The target, DNA/RNA-binding protein Alba (possibly one domain of it): MSERRVIFVGKKPLHAYVRAVVKAMEDGDRELQLVARGATISRAVDVAEVCRRRNGHIAQGLPETVNIQHLTCESEEVDGENGARTVSVIRIDLEGVGDVPTAQED
The starting binder, a minibinder of 82 residues: MKGLTREQAEIRAVKAAFELYDIVAEAEDTGEYDLEEMKKVLKDKKEFARRLREEIGLDEDNEDYGYLQEMINYMEKWIKEQ

This is the structural model for those sequences.
Amino acid sequence: MSERRVIFVGKKPLHAYVRAVVKAMEDGDRELQLVARGATISRAVDVAEVCRRRNGHIAQGLPETVNIQHLTCESEEVDGENGARTVSVIRIDLEGVGDVPTAQED
Amino acid sequence: MKGLTREQAEIRAVKAAFELYDIVAEAEDTGEYDLEEMKKVLKDKKEFARRLREEIGLDEDNEDYGYLQEMINYMEKWIKEQ
């Protein structure tokens, strides 16, 4: 129940996180959670939407349907150069449903 | 870009983005890398991206081309910070 794979979304290129989702679901982890803080929250939303909409060839390895099951927001305190501060955190639960496509040819 | 369809070019753009990313990720994971070799690969991929735009017509409105261009920019920044 609490063994959902977590993918932390940071400042890496968008395609890297999308591939991480694809690989996790190919490995059988059909329920994932994307987690992001502060400025990278928009990137986490982009990752979820690329997966849900299957945008571009990067998404071709995903299960037939990817759903956003749940989305929550919370606050965390983090240490900064000017002392502790509060940042926003998003958690996006993804579910892959259906068959994974056959391997693509070059 | 002999005989590439637009779809084939898009697939190659994504593969190039992954190739560059994997090089940087391995360098970060191990701490072992050759900056001159990395610069050569980046230069080759920049030339590939230029040809995708000029010969095929891919640009920033194409999602797959966009992934490649973002990765090129990311690797450039990574190299400069070393």
């Amino acid at each position: 129940m609490s063994e959902r794979r977590v993918i932390f979304v940071g400042k890496k290129p968008l395609h890297a996180y999308v591939r991480a989702v694809v690989k996790a679901m190919e490995d059988g982890d059909r329920e994932l959670q994307l987690v992001a803080r502060g400025a990278t929250i928009s990137r986490a939303v982009d990752v979820a939407e690329v997966c849900r909409r299957r945008n571009g060839h990067i998404a071709q390895g995903l299960p037939e349907t990817v759903n956003i099951q749940h989305l929550t927001c919370e606050s965390e305190e983090v240490d900064g150069e000017n002392g502790a501060r509060t940042v926003s955190v998003i958690r996006i639960d993804l579910e892959g449903v259906g068959d994974v496509p056959t391997a693509q040819e070059d | 870009m002999k005989g590439l369809t637009r779809e084939q070019a898009e697939i190659r753009a994504v593969k190039a983005a992954f190739e560059l990313y994997d090089i940087v990720a391995e360098a970060e994971d191990t701490g072992e890398y050759d900056l001159e070799e990395m610069k050569k690969v980046l230069k080759d991929k920049k030339e590939f991206a230029r040809r995708l735009r000029e010969e095929i017509g891919l640009d920033e409105d194409n999602e797959d081309y966009g992934y490649l261009q973002e990765m090129i920019n990311y690797m450039e920044k990574w190299i400069k910070e070393q």

Everything here, structures and outcomes alike, is computed; nothing has been measured, and whether any of these designs really binds is unknown.

The site on the target combines helix residues (L14, H15, A16, R19, V50, H57, I58) with loop residues (P13, N55, G56, D106). It offers a positive charge at R19, two histidines, and greasy patches at P13 and I58. The binder meets it with two helices. On helix 1, E10 and I11 lie against the target's H57, F18 against R19 and I58, and Y21 against K12 and A16, while D22 forms a salt bridge with R19. On helix 3, D64 hydrogen-bonds to H57, Y67 covers H15 and I58, E70 reaches the backbone of L14, and M71 and Y74 rest on P13. Each candidate below changes one or two binder residues in the best design so far, the parent sequence.

Can the ring at position 18 carry a hydroxyl? F18→Y keeps the aromatic ring that sits against the target's R19 and I58 and adds one polar group. The replacement is predicted to be severely damaging, and the parent sequence stays. The model finds no trustworthy placement for the candidate, and the old contacts alone don't explain so large an effect.

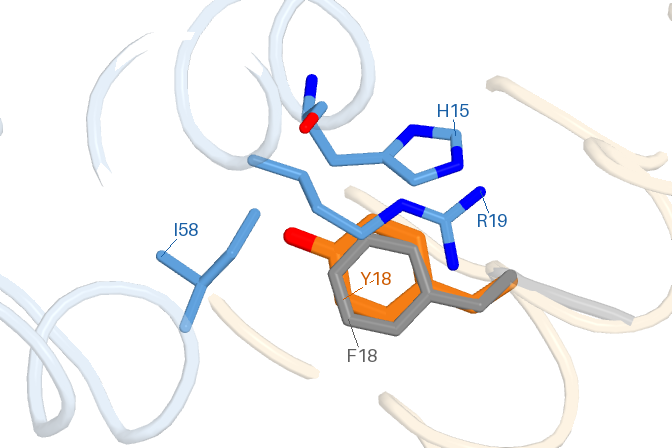
F18→Y on helix 1, with the old side chain in gray, the new one in orange, and the target's H15, R19 and I58 in blue. Only one of the repeated predictions is pictured each time, with dashes for its possible hydrogen bonds; only those that persist from model to model count as bonds in the text.

What if helix 1 gives up a charge and a ring together? This candidate pairs K15→T with Y21→V. K15 has no steady target contact, whereas Y21 hydrogen-bonds to the target's K12 and covers K12 and A16. The modelled interface deteriorates sharply, so the parent sequence is kept. Valine is smaller and cannot make a side-chain hydrogen bond, which may matter, but the pair can't be separated.

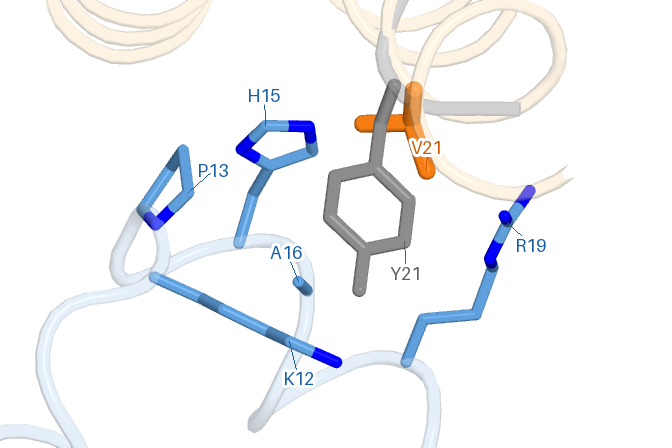
Y21→V on helix 1, shown near the target's K12, P13, H15, A16 and R19.

Does position 67 need a ring, or just bulk? Y67→M swaps the tyrosine lying over the target's H15 and I58 for a flexible, greasy chain. It is computed to be strongly unfavorable, and the parent sequence doesn't change. No reliable pose emerges; losing the aromatic ring and its hydroxyl is a likely cause.

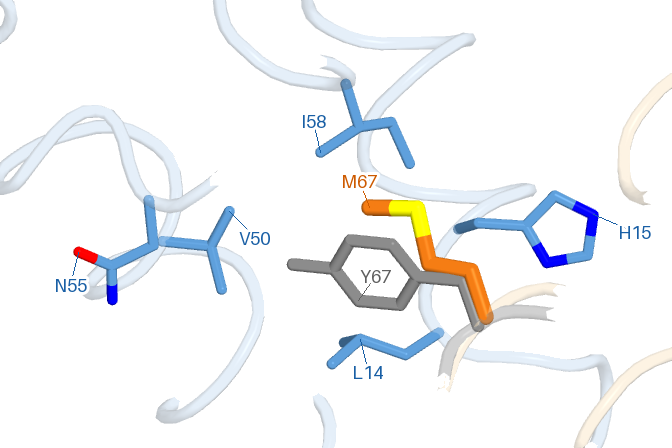
Y67→M on helix 3, shown near the target's L14, H15, V50, N55 and I58.

Could position 18 do with something small and polar? F18→N removes the whole ring from R19 and I58. The modelled interface improves, and this candidate becomes the parent sequence. N18 makes only glancing contact with R19, so the gain doesn't come from new contacts of its own. Perhaps a small polar residue simply sits more easily beside a charged arginine than a large ring does.

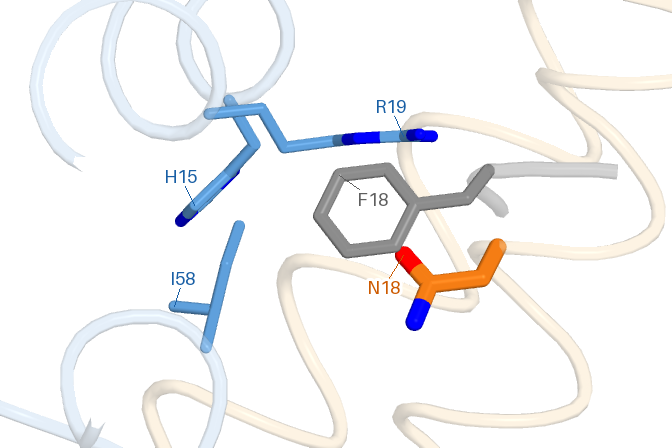
F18→N on helix 1, shown near the target's H15, R19 and I58.

Would positive charge help on both helices? Here E10→R joins E63→K. E10 lies against the target's H57; E63 now hydrogen-bonds to H15 and N55 and also touches V50 and G56. Together the replacements are predicted to be very damaging, and the parent sequence stands. The binding pose is lost. Reversing two charges near histidines, which can themselves be positive, is a plausible reason, though neither change is tested alone.

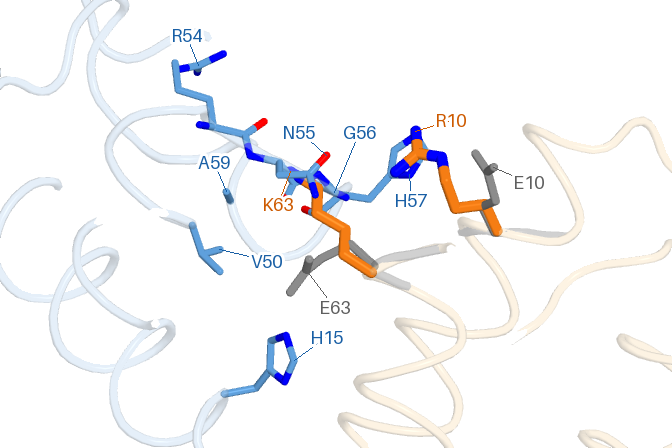
E63→K and E10→R, shown near the target's H15, V50, R54, N55, G56, H57 and A59.

If a ring matters at position 67, is a bigger one better? Y67→W offers more aromatic surface to the target's H15 and I58. It is computed to be highly unfavorable, so the parent sequence remains. Again there is no dependable pose. Tryptophan is bulkier and lacks tyrosine's hydroxyl, and either difference could be at fault.

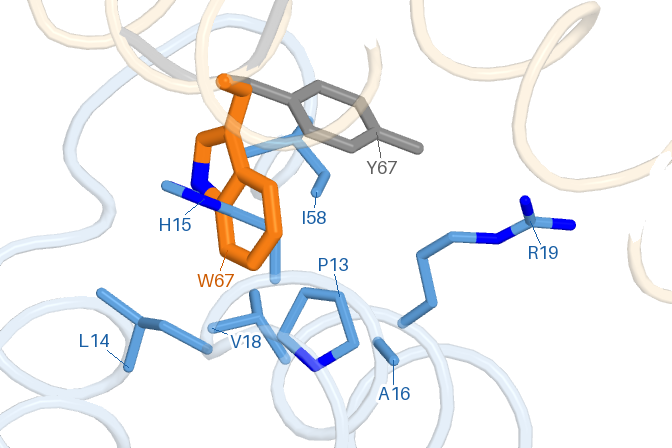
Y67→W on helix 3, shown near the target's P13, L14, H15, A16, V18, R19 and I58.

Can a smaller greasy residue cover the proline? Y74 rests on the target's P13, and Y74→V trades its ring for a short branched chain. The modelled interface deteriorates badly and the replacement is dropped. Valine probably offers too little surface to cover P13 as the ring does.

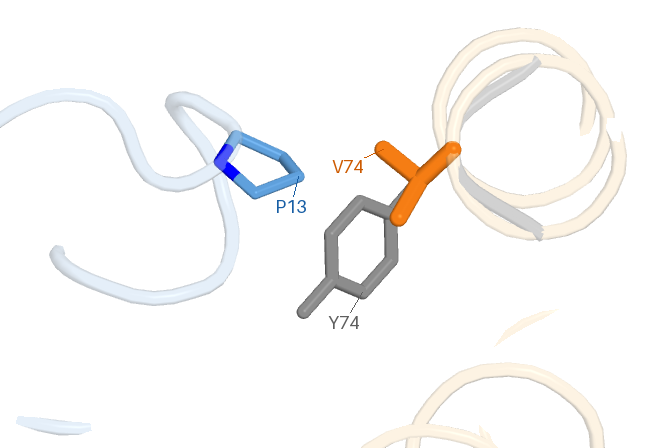
Y74→V on helix 3, shown near the target's P13.

What happens when Y21→R is combined with E63→D? Y21 lies against the target's A16, and E63 holds H15 and N55. The first replacement brings in a positive charge; the second keeps the negative charge but shortens its reach. The pair is predicted to be severely damaging, and the parent sequence is retained. The model can't place the binder confidently. An added positive charge near R19 may be unwelcome, but the shorter acid could share the blame.

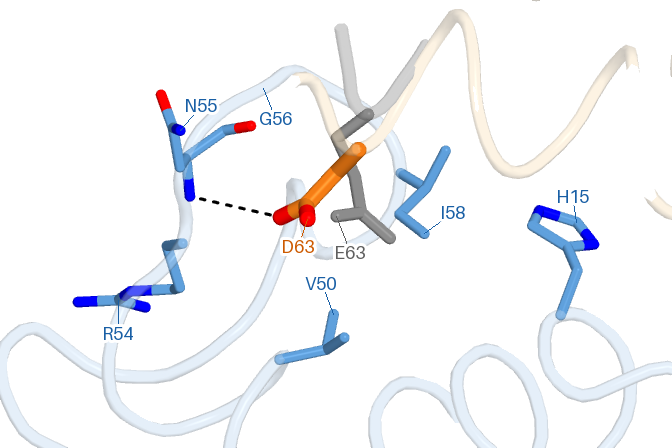
E63→D on helix 3, shown near the target's H15, V50, R54, N55, G56 and I58.

Is E70 there for its charge or its bulk? It touches the target's P13 and L14, and hydrogen-bonds to H15 and to the backbone of L14 and H15. E70→I keeps bulk but drops all polarity. This is computed to be strongly unfavorable, and the parent sequence is unchanged. Isoleucine's side chain can't make those hydrogen bonds, which probably explains much of the loss.

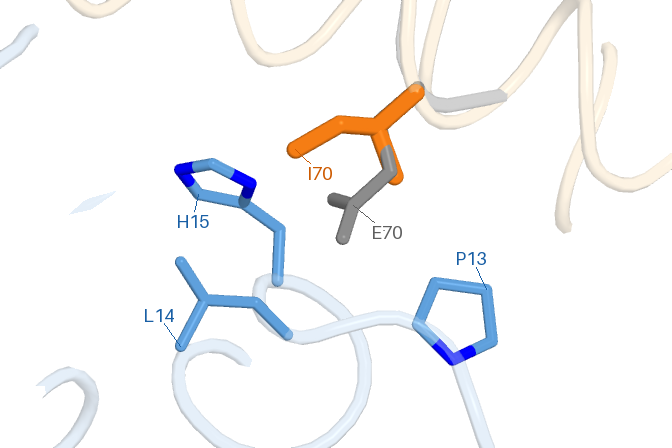
E70→I on helix 3, shown near the target's P13, L14 and H15.

Then is polarity without charge enough? E70→Q is close to glutamate in size and can still hydrogen-bond. Even so, the modelled interface deteriorates greatly, and the candidate is not adopted. The binder shifts to another pose, where Q70 only grazes the target's F8 and R37, and contacts to V50, G56 and H57 elsewhere disappear. That hints that the negative charge itself matters.

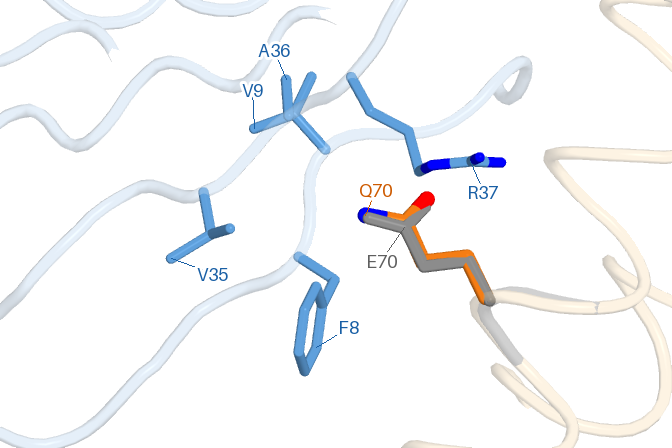
E70→Q on helix 3, shown near the target's F8, V9, V35, A36 and R37.

Can a new acid at 18 make up for a lost one at 64? N18→D places a negative charge by the target's R19, while D64→G removes a side chain that touches G56 and hydrogen-bonds to H57, both to its side chain and its backbone. The combination is predicted to be damaging, though less drastically than most losses so far, and the parent sequence holds. D18 does gain a salt bridge with R19, but D22 loses its own, the pose shifts, and G64 barely meets I58. The new charge appears to replace an old one rather than add to it, though the two changes remain entangled.

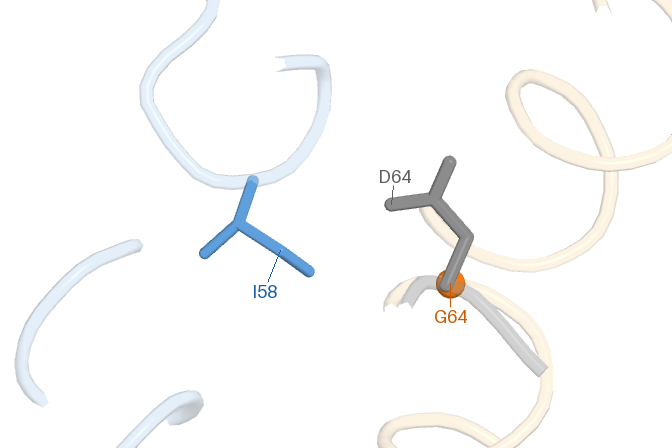
D64→G on helix 3, shown near the target's I58.

What if position 64 is greasy instead of absent? D64→I puts a branched hydrocarbon against G56 and H57 of the target. It is computed to be very unfavorable, leaving the parent sequence in place. No credible pose remains, probably because isoleucine's side chain can't replace aspartate's hydrogen bonds to H57.

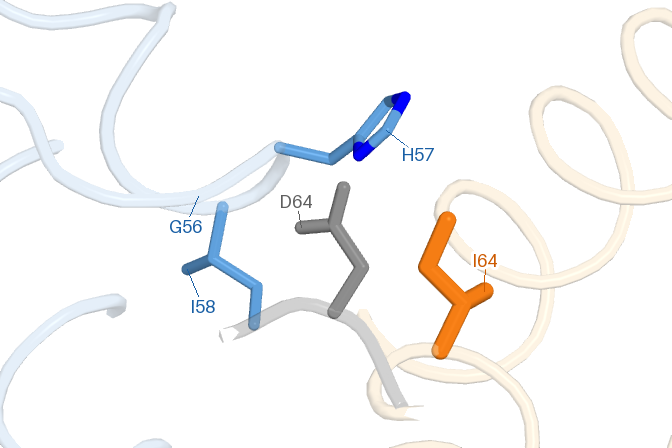
D64→I on helix 3, shown near the target's G56, H57 and I58.

Can the start of helix 1 make more of H57? E10→Q removes a charge and I11→Y adds a ring, at two positions that both lie against this target histidine. Together they are predicted to be advantageous, and the candidate becomes the parent sequence. Q10 stays on H57, while Y11 covers H57 and also reaches Q104. Elsewhere, the binder's E28 gains a salt bridge with K12, though E63 loses some contacts. The larger aromatic surface of Y11 may help, but the pair can't be split.

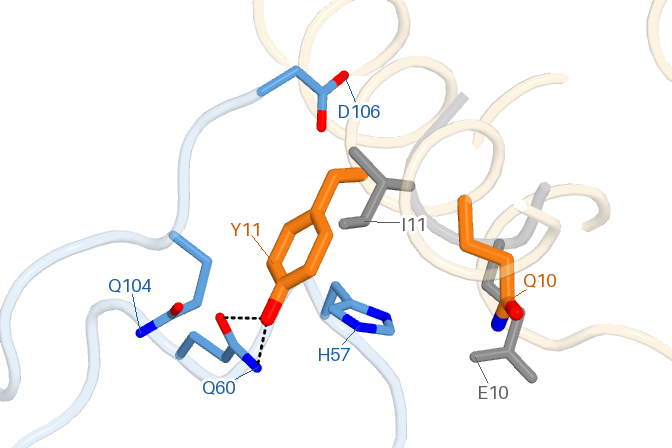
I11→Y and E10→Q on helix 1, shown near the target's H57, Q60, Q104 and D106.

Is there room for a ring at position 14? V14 touches the target's H57 and I58, and V14→F greatly enlarges that greasy surface. The modelled interface improves, and the parent sequence now includes F14. It meets the same two residues, N18 now hydrogen-bonds to R19, and E63 and D64 regain contacts with V50 and G56, although Q10 leaves H57. A ring probably covers this patch better than valine does.

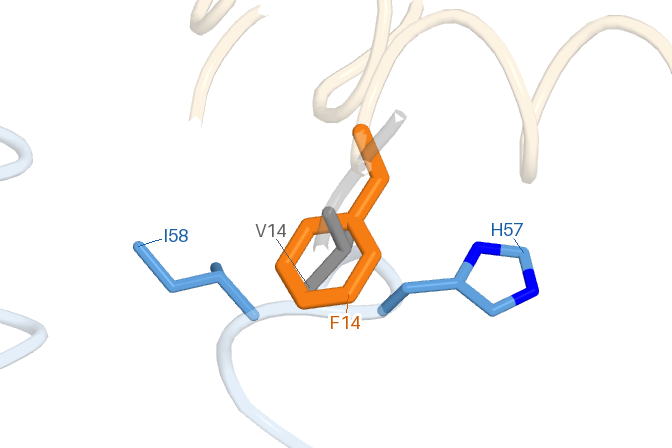
V14→F on helix 1, shown near the target's H57 and I58.

How do a larger ring at 21 and a reversed charge at 70 fare together? Y21→W changes the residue against the target's A16 and R19; E70→K changes the one that holds P13, L14 and H15. The outcome is predicted to be severely damaging, and the parent sequence persists. With no firm pose, the causes can't be separated, but a positive charge at 70 fits poorly with what glutamate does there.

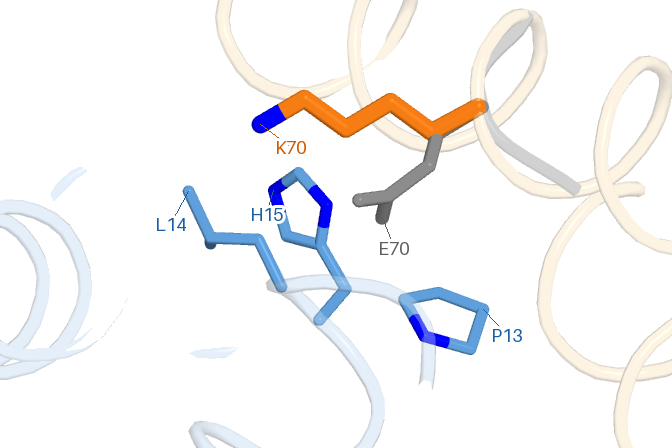
E70→K on helix 3, shown near the target's P13, L14 and H15.

Can a neutral residue stand in for D22? In D22→T, the aspartate that forms a salt bridge with the target's R19 gives way to a small polar side chain. This is computed to be strongly unfavorable, and the replacement is rejected. Threonine has no charge to pair with the arginine, the likeliest reason the pose is lost.

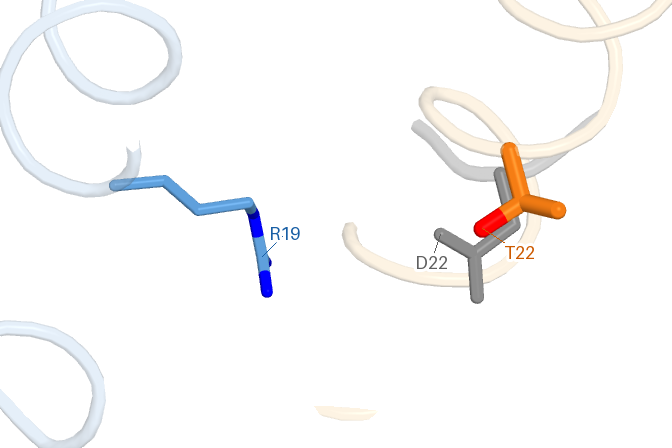
D22→T on helix 1, shown near the target's R19.

Would a ring serve better than a charge at position 15? K15 now forms a salt bridge with the target's D106, and K15→Y ends it. The modelled interface deteriorates heavily, so the parent sequence keeps its lysine. Tyrosine can't supply the positive charge that D106 pairs with, and the model finds no settled pose.

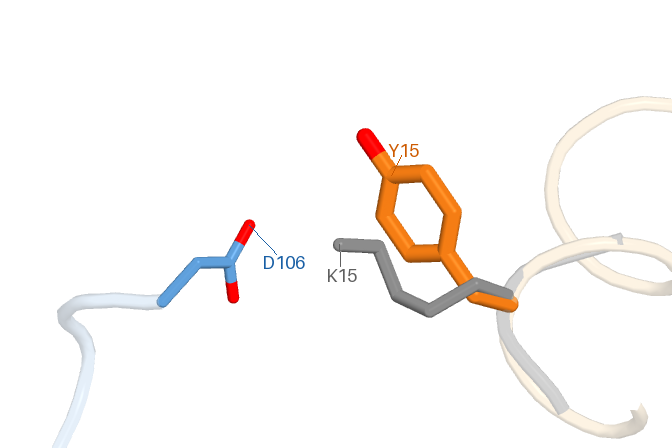
K15→Y on helix 1, shown near the target's D106.

The best design overall is therefore the one carrying F18→N, E10→Q, I11→Y and V14→F, and it is predicted to be far better than the start: MKGLTREQAQYRAFKAANELYDIVAEAEDTGEYDLEEMKKVLKDKKEFARRLREEIGLDEDNEDYGYLQEMINYMEKWIKEQ

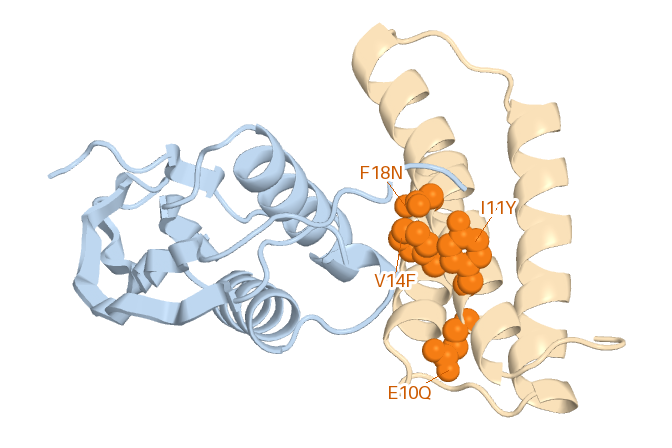
The whole final complex, with the target in pale blue, the binder in pale orange, and the side chains that differ from the start as orange spheres.

What, then, does this target want from a binder? The predictions favor negative charge facing the H15 and R19 side. Position 70 wants glutamate, since isoleucine and even glutamine fail there, and position 22 wants aspartate for R19. Position 64 favors aspartate for H57: isoleucine fails alone, and glycine fails alongside another change. Glutamate at 63 looks valuable too, but was only ever changed in company. Lysine suits position 15, opposite D106.

Rings belong at particular places. Tyrosine is favored at 67, over both methionine and tryptophan, and at 74 over valine, while phenylalanine suits 14, against H57 and I58. Tyrosine at 11 looks helpful, with the credit shared with glutamine at 10. Tyrosine at 21 is probably worth keeping, though every change there came with another. Position 18 goes the other way, favoring a small, neutral asparagine beside R19 over phenylalanine. What to avoid is greasy or positively charged residues in place of the helix 3 acids, and the assumption that a near look-alike will do.